# Nanobody variants against a glutaredoxin

The target was a glutaredoxin from Pseudomonadota, a small thiol-disulfide redox protein.

Target sequence: MPNVVIYATSSCPYCMMAKRLFDGKGVAYQIIDVGNDSQKWADMEAKSGRNTVPQVYIGDQHIGGFDDLSAADKRGEIDPLLQA

Starting nanobody (VHH): QVQLQESGGGLVQAGGSLRLSCTTSGFTSSIIAESWFRQAPGEEREFVGAILRSGDSTDYADSVKGRFTISRDNAKNTFYLQMNSLKTEDTAVYYCAAREFGDGEYSGVDDFDYWGQGTQVTVSS

The two are predicted to dock like this:
Amino acid sequence: MPNVVIYATSSCPYCMMAKRLFDGKGVAYQIIDVGNDSQKWADMEAKSGRNTVPQVYIGDQHIGGFDDLSAADKRGEIDPLLQA
Amino acid sequence: QVQLQESGGGLVQAGGSLRLSCTTSGFTSSIIAESWFRQAPGEEREFVGAILRSGDSTDYADSVKGRFTISRDNAKNTFYLQMNSLKTEDTAVYYCAAREFGDGEYSGVDDFDYWGQGTQVTVSS
């Protein structure tokens, strides 16, 4: 089962919505809190090409922010990635 | 028109409890989250906790986890911050805030759309 990683801050409603999506699927995930660590923020930006949260990864695949995650889930693309 | 108004602030001794209320009006289905923030003199506004409008999921700043609880009463258009085991470091003006659904991206406190006027909480030793 691939690792699910969510780059997040504690004040971020979309990050909470991403967590809820995976909770509803019964899937464990790792939170990388970038709100208190400028190096972790920079690492997220360098890895993802984005300077916003959330940034969601399933294994090595960058899903994107919450809109990307939600759209991919509605298309049925997330569950197969979680089974890989 | 979306409006938020805090109440319930005051003076409390360390170790005590206080419950803040945020009465809301004009909320639409586009509001996705309700939050509490606080600001001490000379400091930036900091996140305290949030509750999602659907599903009642909550999240909190590390400094208040286990001591503060957010809840919502939709019948009264009110959400609350229950503050227990208060410390002098919790002294601040507390603000309630609300966020509309946007583009799914978040970059900080300034992204919250609606704010109350604030209520003072003072924790004395």

The site comprised target Pro13, Tyr14, Met16, Met17, Lys19, Arg20, Trp41 and Asp67 in helices, with Thr9 to Cys12 and Asn51 to Val53 in loops. Numbering is sequential along each chain.

All structures and binding outcomes were computed, not measured. Each variant was made from, and compared with, the best nanobody so far, called the parent.

## CDR1, CDR2 and the methionine-bearing helix

Isoleucine in place of Ser57 in CDR2 left predicted binding about the same, and the parent stayed. The serine had only grazed target Met16 and Arg20. The variant could not be placed reliably, so the isoleucine's contacts were unknown.

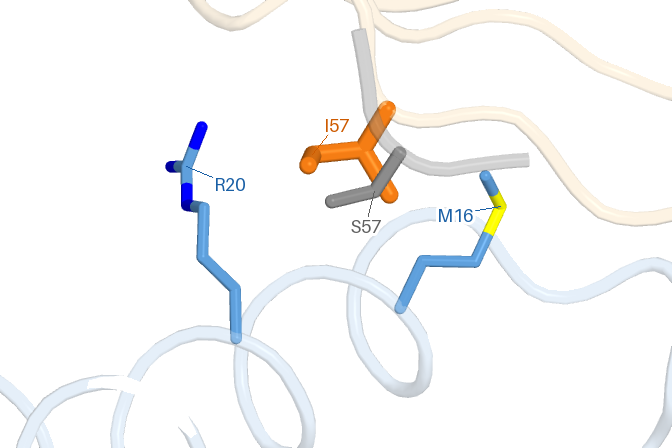
Isoleucine in place of Ser57 near target Met16 and Arg20, with the old side chain gray, the new one orange and target residues blue. Each close-up shows one of several predicted models, with close polar atoms joined by dashes; some don't hold up in repeat predictions, and the text doesn't count them.

With aspartate in place of Gly55 in CDR2, predicted binding was stronger, and this variant became the parent. Both residues merely brushed target Arg20, although opposite charges may have helped. Arg20 traded its contacts with binder Leu52 and Ser54 for packing against Ser57, while binder Phe37 and Leu52 reached target Ser11 and Pro13, respectively.

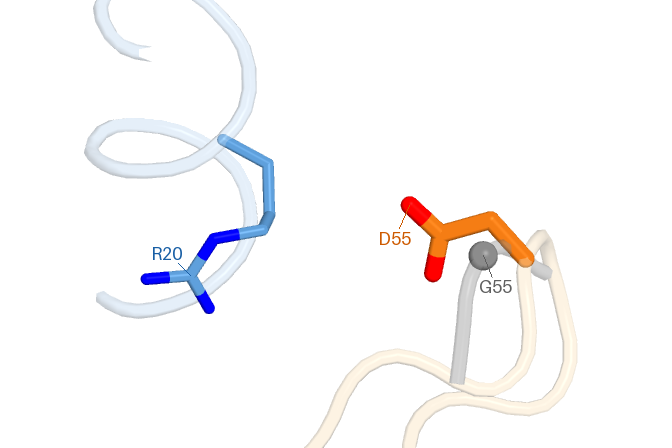
Aspartate in place of Gly55, beside target Arg20.

Leucine in place of Ile32 in CDR1, with tryptophan in place of Leu52 in CDR2, greatly underperformed in silico. The original pair had covered target Pro13, Tyr14, Met16 and Met17, and no dependable pose emerged after the change. Both newcomers were hydrophobic, suggesting that shape mattered on this patch.

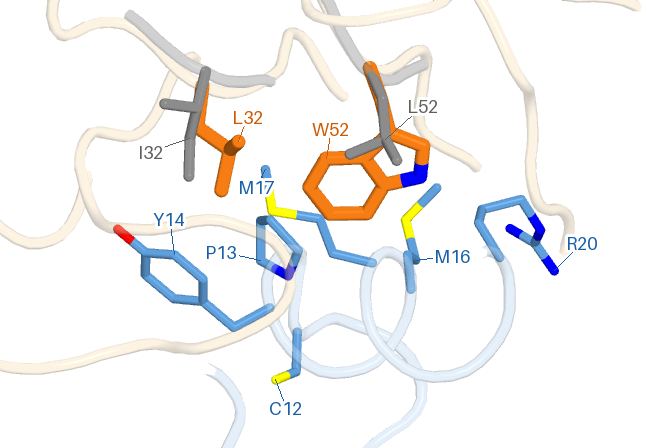
Leucine in place of Ile32 and tryptophan in place of Leu52, laid onto the parent's pose by target Pro13, Tyr14, Met16 and Met17.

## CDR3 and CDR2 across the loops and helix

Glycine in place of Val109 in CDR3 outperformed the parent in silico and was carried forward. The valine had lightly touched target Ser11 and Gly35, whereas glycine made no lasting contact. Binder Glu105 also came near the like-charged target Asp68, so the contacts did not explain the gain.

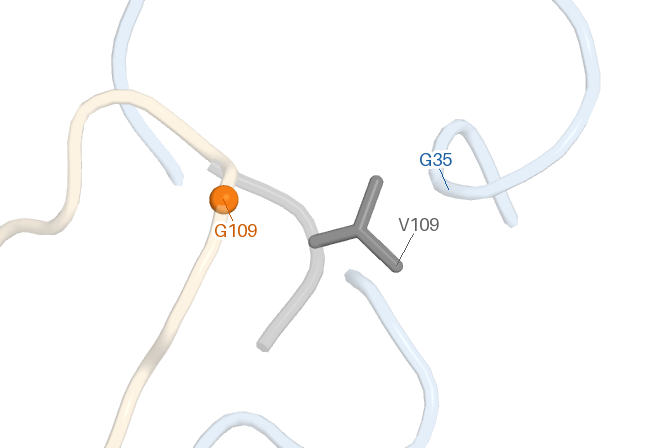
Glycine in place of Val109, near target Gly35.

Glycine in place of Ser57 and tryptophan in place of Glu105 in CDR3 weakened predicted binding. Position 57 loosened from target Arg20, and the glutamate's salt bridge to target Arg50 and hydrogen bond to Thr52 disappeared. The tryptophan lay against target Ser11 to Pro13 and took over binder Tyr106's backbone bond to target Val53, suggesting a shifted loop.

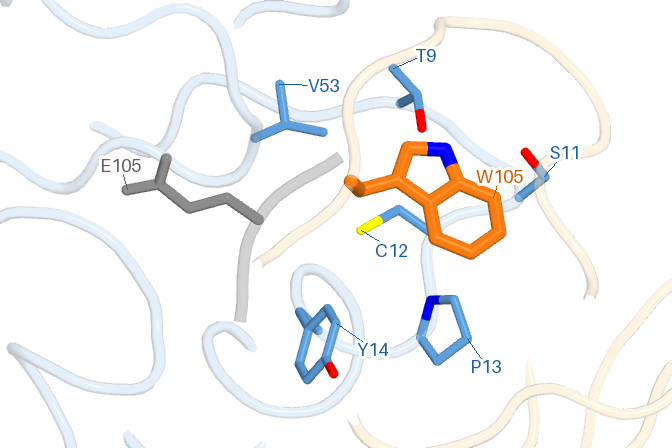
Tryptophan in place of Glu105 by target Ser11, Cys12, Pro13 and Val53, with the parent laid onto the new pose.

Glycine in place of Leu52 made predicted binding far weaker. The leucine had rested on target Pro13, Met16 and Met17, and without it the complex could not be modelled with confidence. This lone replacement pointed to the leucine as a hydrophobic anchor.

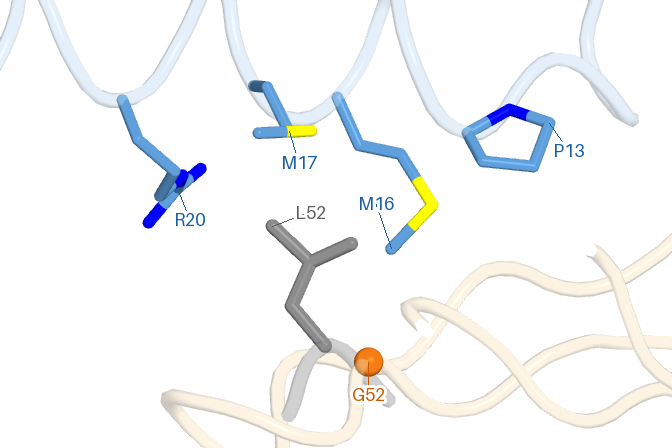
Glycine in place of Leu52, facing target Pro13, Met16, Met17 and Arg20.

Glutamine in place of Gly104 and glycine in place of Glu105 strengthened predicted binding, giving a new parent. Glutamine packed against target Phe66 and Asp67, which glycine had only skimmed. Position 105 gave up its bonds to target Arg50 and Thr52 but shed a negative charge near Asp68. Either replacement could have supplied the benefit.

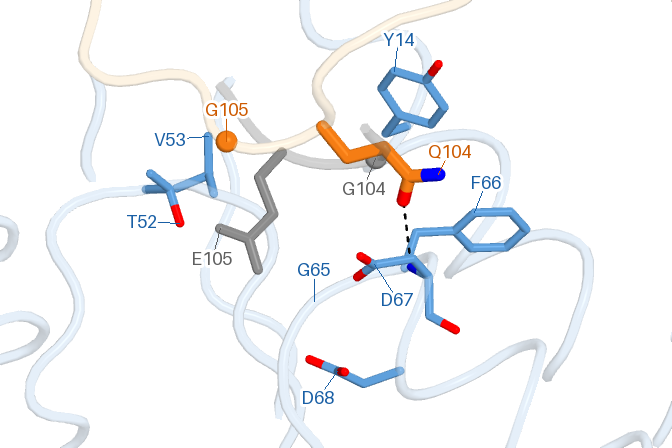
Glutamine in place of Gly104 and glycine in place of Glu105, near target Thr52, Phe66, Asp67 and Asp68.

A CDR3 variant with glutamate in place of Phe101, glutamate in place of Gly105 and tyrosine in place of Phe112 outperformed in silico and became the parent. Tyr112 kept the ring's contact with target Pro13 and added packing and a hydrogen bond at Ser11, plausibly through its hydroxyl. Glu105 settled against target Thr52 and Val53 despite nearby Asp67, while position 101 still only grazed target Tyr14. The individual contributions were not separated.

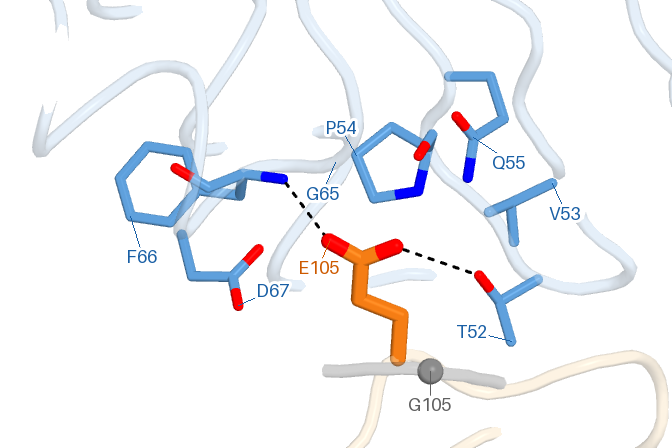
Glutamate in place of Gly105, near target Thr52, Val53 and Asp67.

## Around target Pro13 and Met16

With lysine in place of Ile32, predicted binding was weaker. Isoleucine had fitted against target Pro13, Tyr14 and Met17, but lysine scarcely reached the latter two. A flexible, charged side chain probably suited this nonpolar surface poorly.

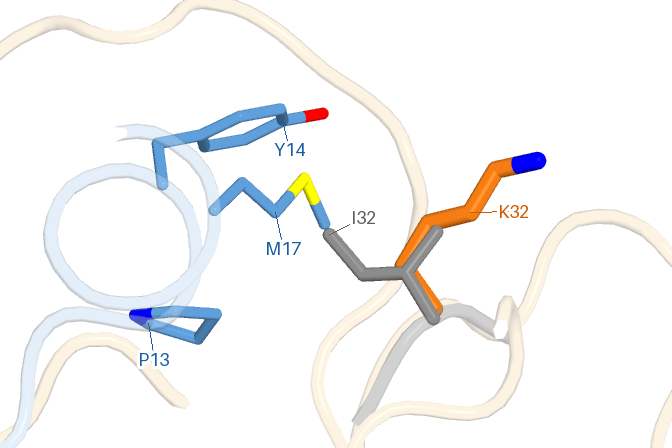
Lysine in place of Ile32, facing target Pro13, Tyr14 and Met17.

Aspartate in place of Ala50 in CDR2, with glycine in place of Arg99 in CDR3, underperformed badly in silico. Alanine had contacted target Met16, and arginine target Pro13 and Tyr14. The variant had no trustworthy pose; a charge beside methionine or the lost packing could have been responsible.

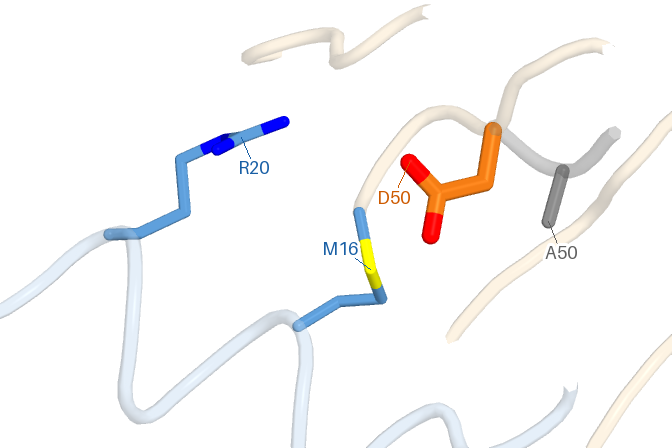
Aspartate in place of Ala50, near target Met16 and Arg20.

Valine in place of Arg53 in CDR2, valine in place of Arg99 and alanine in place of Tyr112 left predicted binding much weaker. Position 53 had no stable contact either way. Val99 held target Pro13 but not Tyr14, and Ala112 lost target Ser11 and Pro13 entirely, so thinner coverage here was a likely cause.

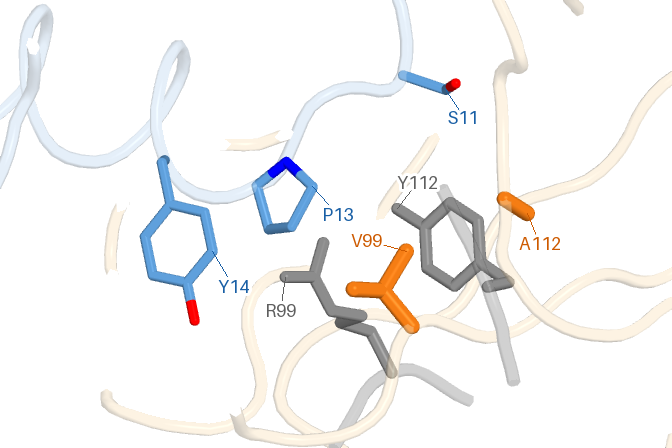
Valine in place of Arg99 and alanine in place of Tyr112, by target Ser11, Pro13 and Tyr14.

## The basic rim and target Trp41

Serine in place of Asp59 in CDR2, with valine in place of Glu105 and leucine in place of Ser107 in CDR3, underperformed in silico. Ser59 still met target Met16 but lacked the salt bridges to Lys19 and Arg20. Val105 formed a backbone bond with target Val53, and position 107 stayed on target Trp41. The lost charge may have mattered, even though binder Asp55 now paired with target Arg20.

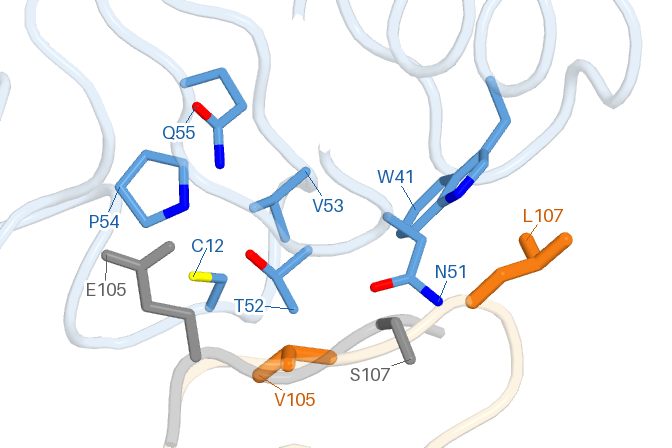
Valine in place of Glu105 and leucine in place of Ser107, near target Trp41, Thr52 and Val53.

For threonine in place of Arg99, arginine in place of Gly109 and proline in place of Tyr112, predicted binding was weaker. Thr99 retained target Pro13 but not Tyr14, Pro112 made no steady contact, and binder Asp111 lost contacts with target Ser11 and Cys12. A new hydrogen bond from Arg109 to target Asn36 apparently did not compensate.

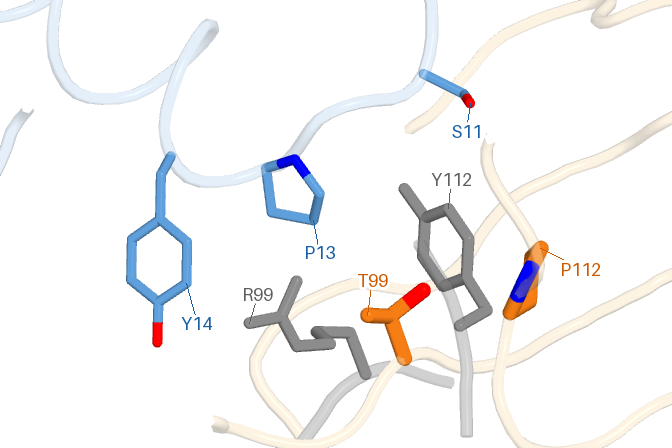
Threonine in place of Arg99 and proline in place of Tyr112, by target Ser11, Pro13 and Tyr14.

Glutamate in place of Leu52, glutamate in place of Asp59 and arginine in place of Ser107 sharply weakened predicted binding. The original residues had engaged the target's methionines, basic rim and Trp41, but the variant's placement was uncertain. Losing the leucine anchor was a plausible cause, consistent with the glycine result there.

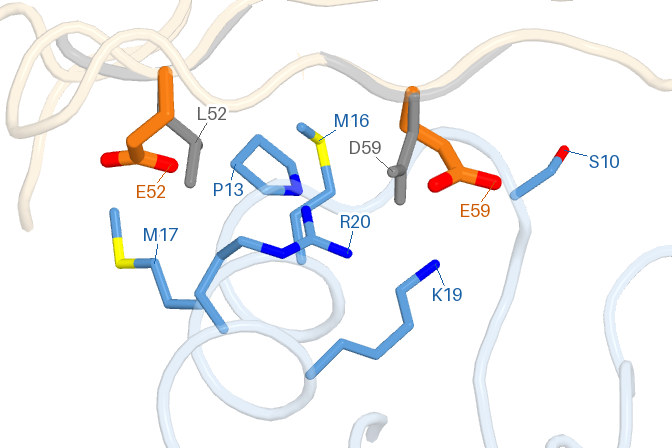
Glutamates in place of Leu52 and Asp59, laid onto the parent's pose by target Met16, Met17, Lys19 and Arg20.

A variant carrying glycine in place of Glu105, proline in place of Ser107 and proline in place of Tyr112 underperformed in silico. Gly105 exchanged packing for a backbone bond to target Val53, and Pro107 remained on target Trp41. Position 112 again lost target Ser11 and Pro13 while neighbouring Asp111 lost contacts too, suggesting that this stretch worked as a unit.

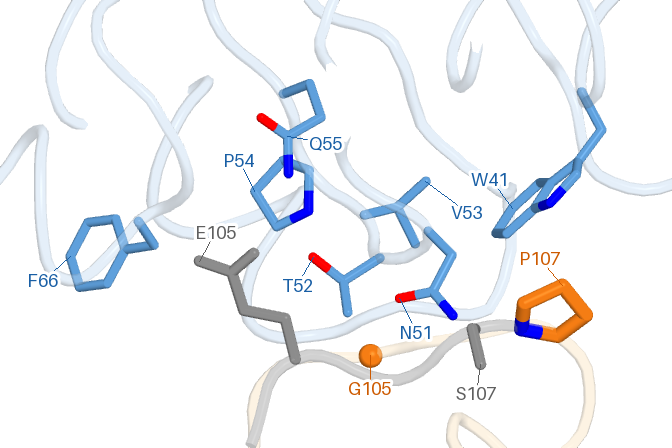
Glycine in place of Glu105 and proline in place of Ser107, near target Trp41, Thr52 and Val53.

## The nonpolar patch and the CDR3 tip

With valine in place of Ile32, glutamine in place of Ser57 and threonine in place of Tyr106 in CDR3, predicted binding was far weaker. The shorter valine kept target Met17 but lost Pro13 and Tyr14, which probably contributed. Position 57 stayed on target Arg20, though binder Asp59 lost its salt bridge there. Thr106 bonded to the backbone of target Val53, whereas the tyrosine had only brushed Trp41 and Thr52.

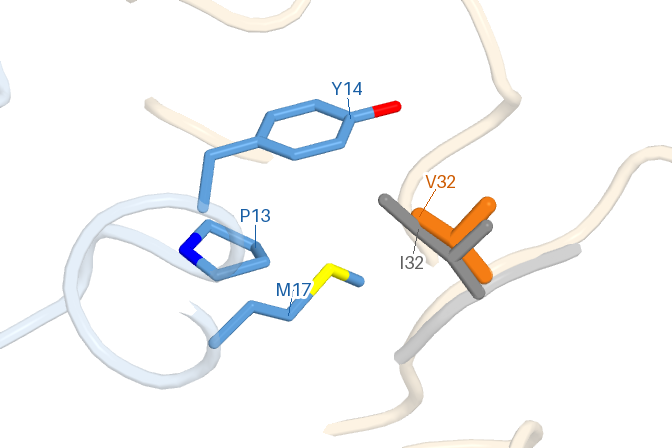
Valine in place of Ile32, facing target Pro13, Tyr14 and Met17.

Leucine in place of Ala50 and aspartate in place of Gly102 in CDR3 underperformed in silico. Leucine added target Ser11 to the Met16 contact, and position 102 kept its backbone bond to target Tyr14. However, binder Asp59 and Ser107 parted from target Arg20 and Trp41, respectively, perhaps because added bulk shifted the fit.

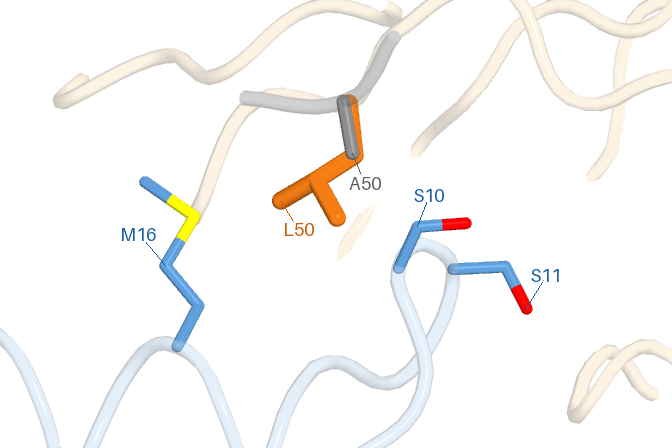
Leucine in place of Ala50, near target Ser10, Ser11 and Met16.

Alanine in place of Arg99, glycine in place of Gln104 and proline in place of Ser107 roughly matched the parent in silico and were not kept. Alanine gave up most of the packing on target Pro13 and Tyr14, and position 107 moved from target Trp41 to Thr52. Gly104 gained backbone bonds to target Phe66 and Asp67, and binder Glu105 paired with target Arg50, possibly offsetting the losses.

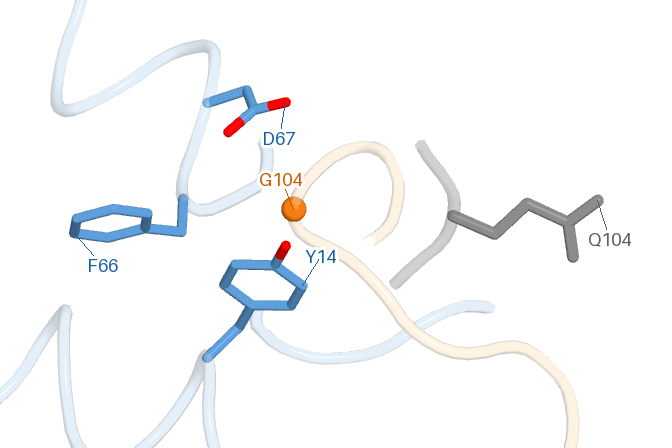
Glycine in place of Gln104 by target Tyr14, Phe66 and Asp67, with the parent laid onto the new pose.

## The whole interface

The best design carried aspartate in place of Gly55, glutamate in place of Phe101, glutamine in place of Gly104, glycine in place of Val109 and tyrosine in place of Phe112. Its predicted binding was far stronger than the start's, with a confidently modelled interface.

Final sequence: QVQLQESGGGLVQAGGSLRLSCTTSGFTSSIIAESWFRQAPGEEREFVGAILRSDDSTDYADSVKGRFTISRDNAKNTFYLQMNSLKTEDTAVYYCAAREEGDQEYSGGDDYDYWGQGTQVTVSS

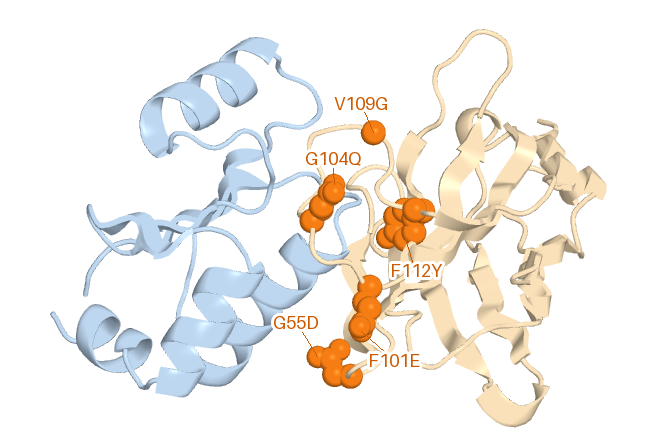
The final complex, with the target pale blue, the binder pale orange and side chains differing from the start as orange spheres.

The predictions favored fitted aliphatic side chains, binder Ile32 and Leu52, over target Pro13, Tyr14, Met16 and Met17, with small Ala50 alongside. They also favored acidic residues at binder positions 55 and 59, toward target Lys19 and Arg20, and binder Asp111 and Tyr112 against the target's Ser11 loop. Support for positions 50, 59 and 112 came from combined replacements, and for 111 from contacts alone.

Glycine was preferred to valine at binder position 109, and Arg99 proved replaceable in one combination. The changes to avoid were charge or altered size at positions 32 and 52 and, less certainly, bulk or charge at 50, a neutral residue at 59 and loss of the ring at 112.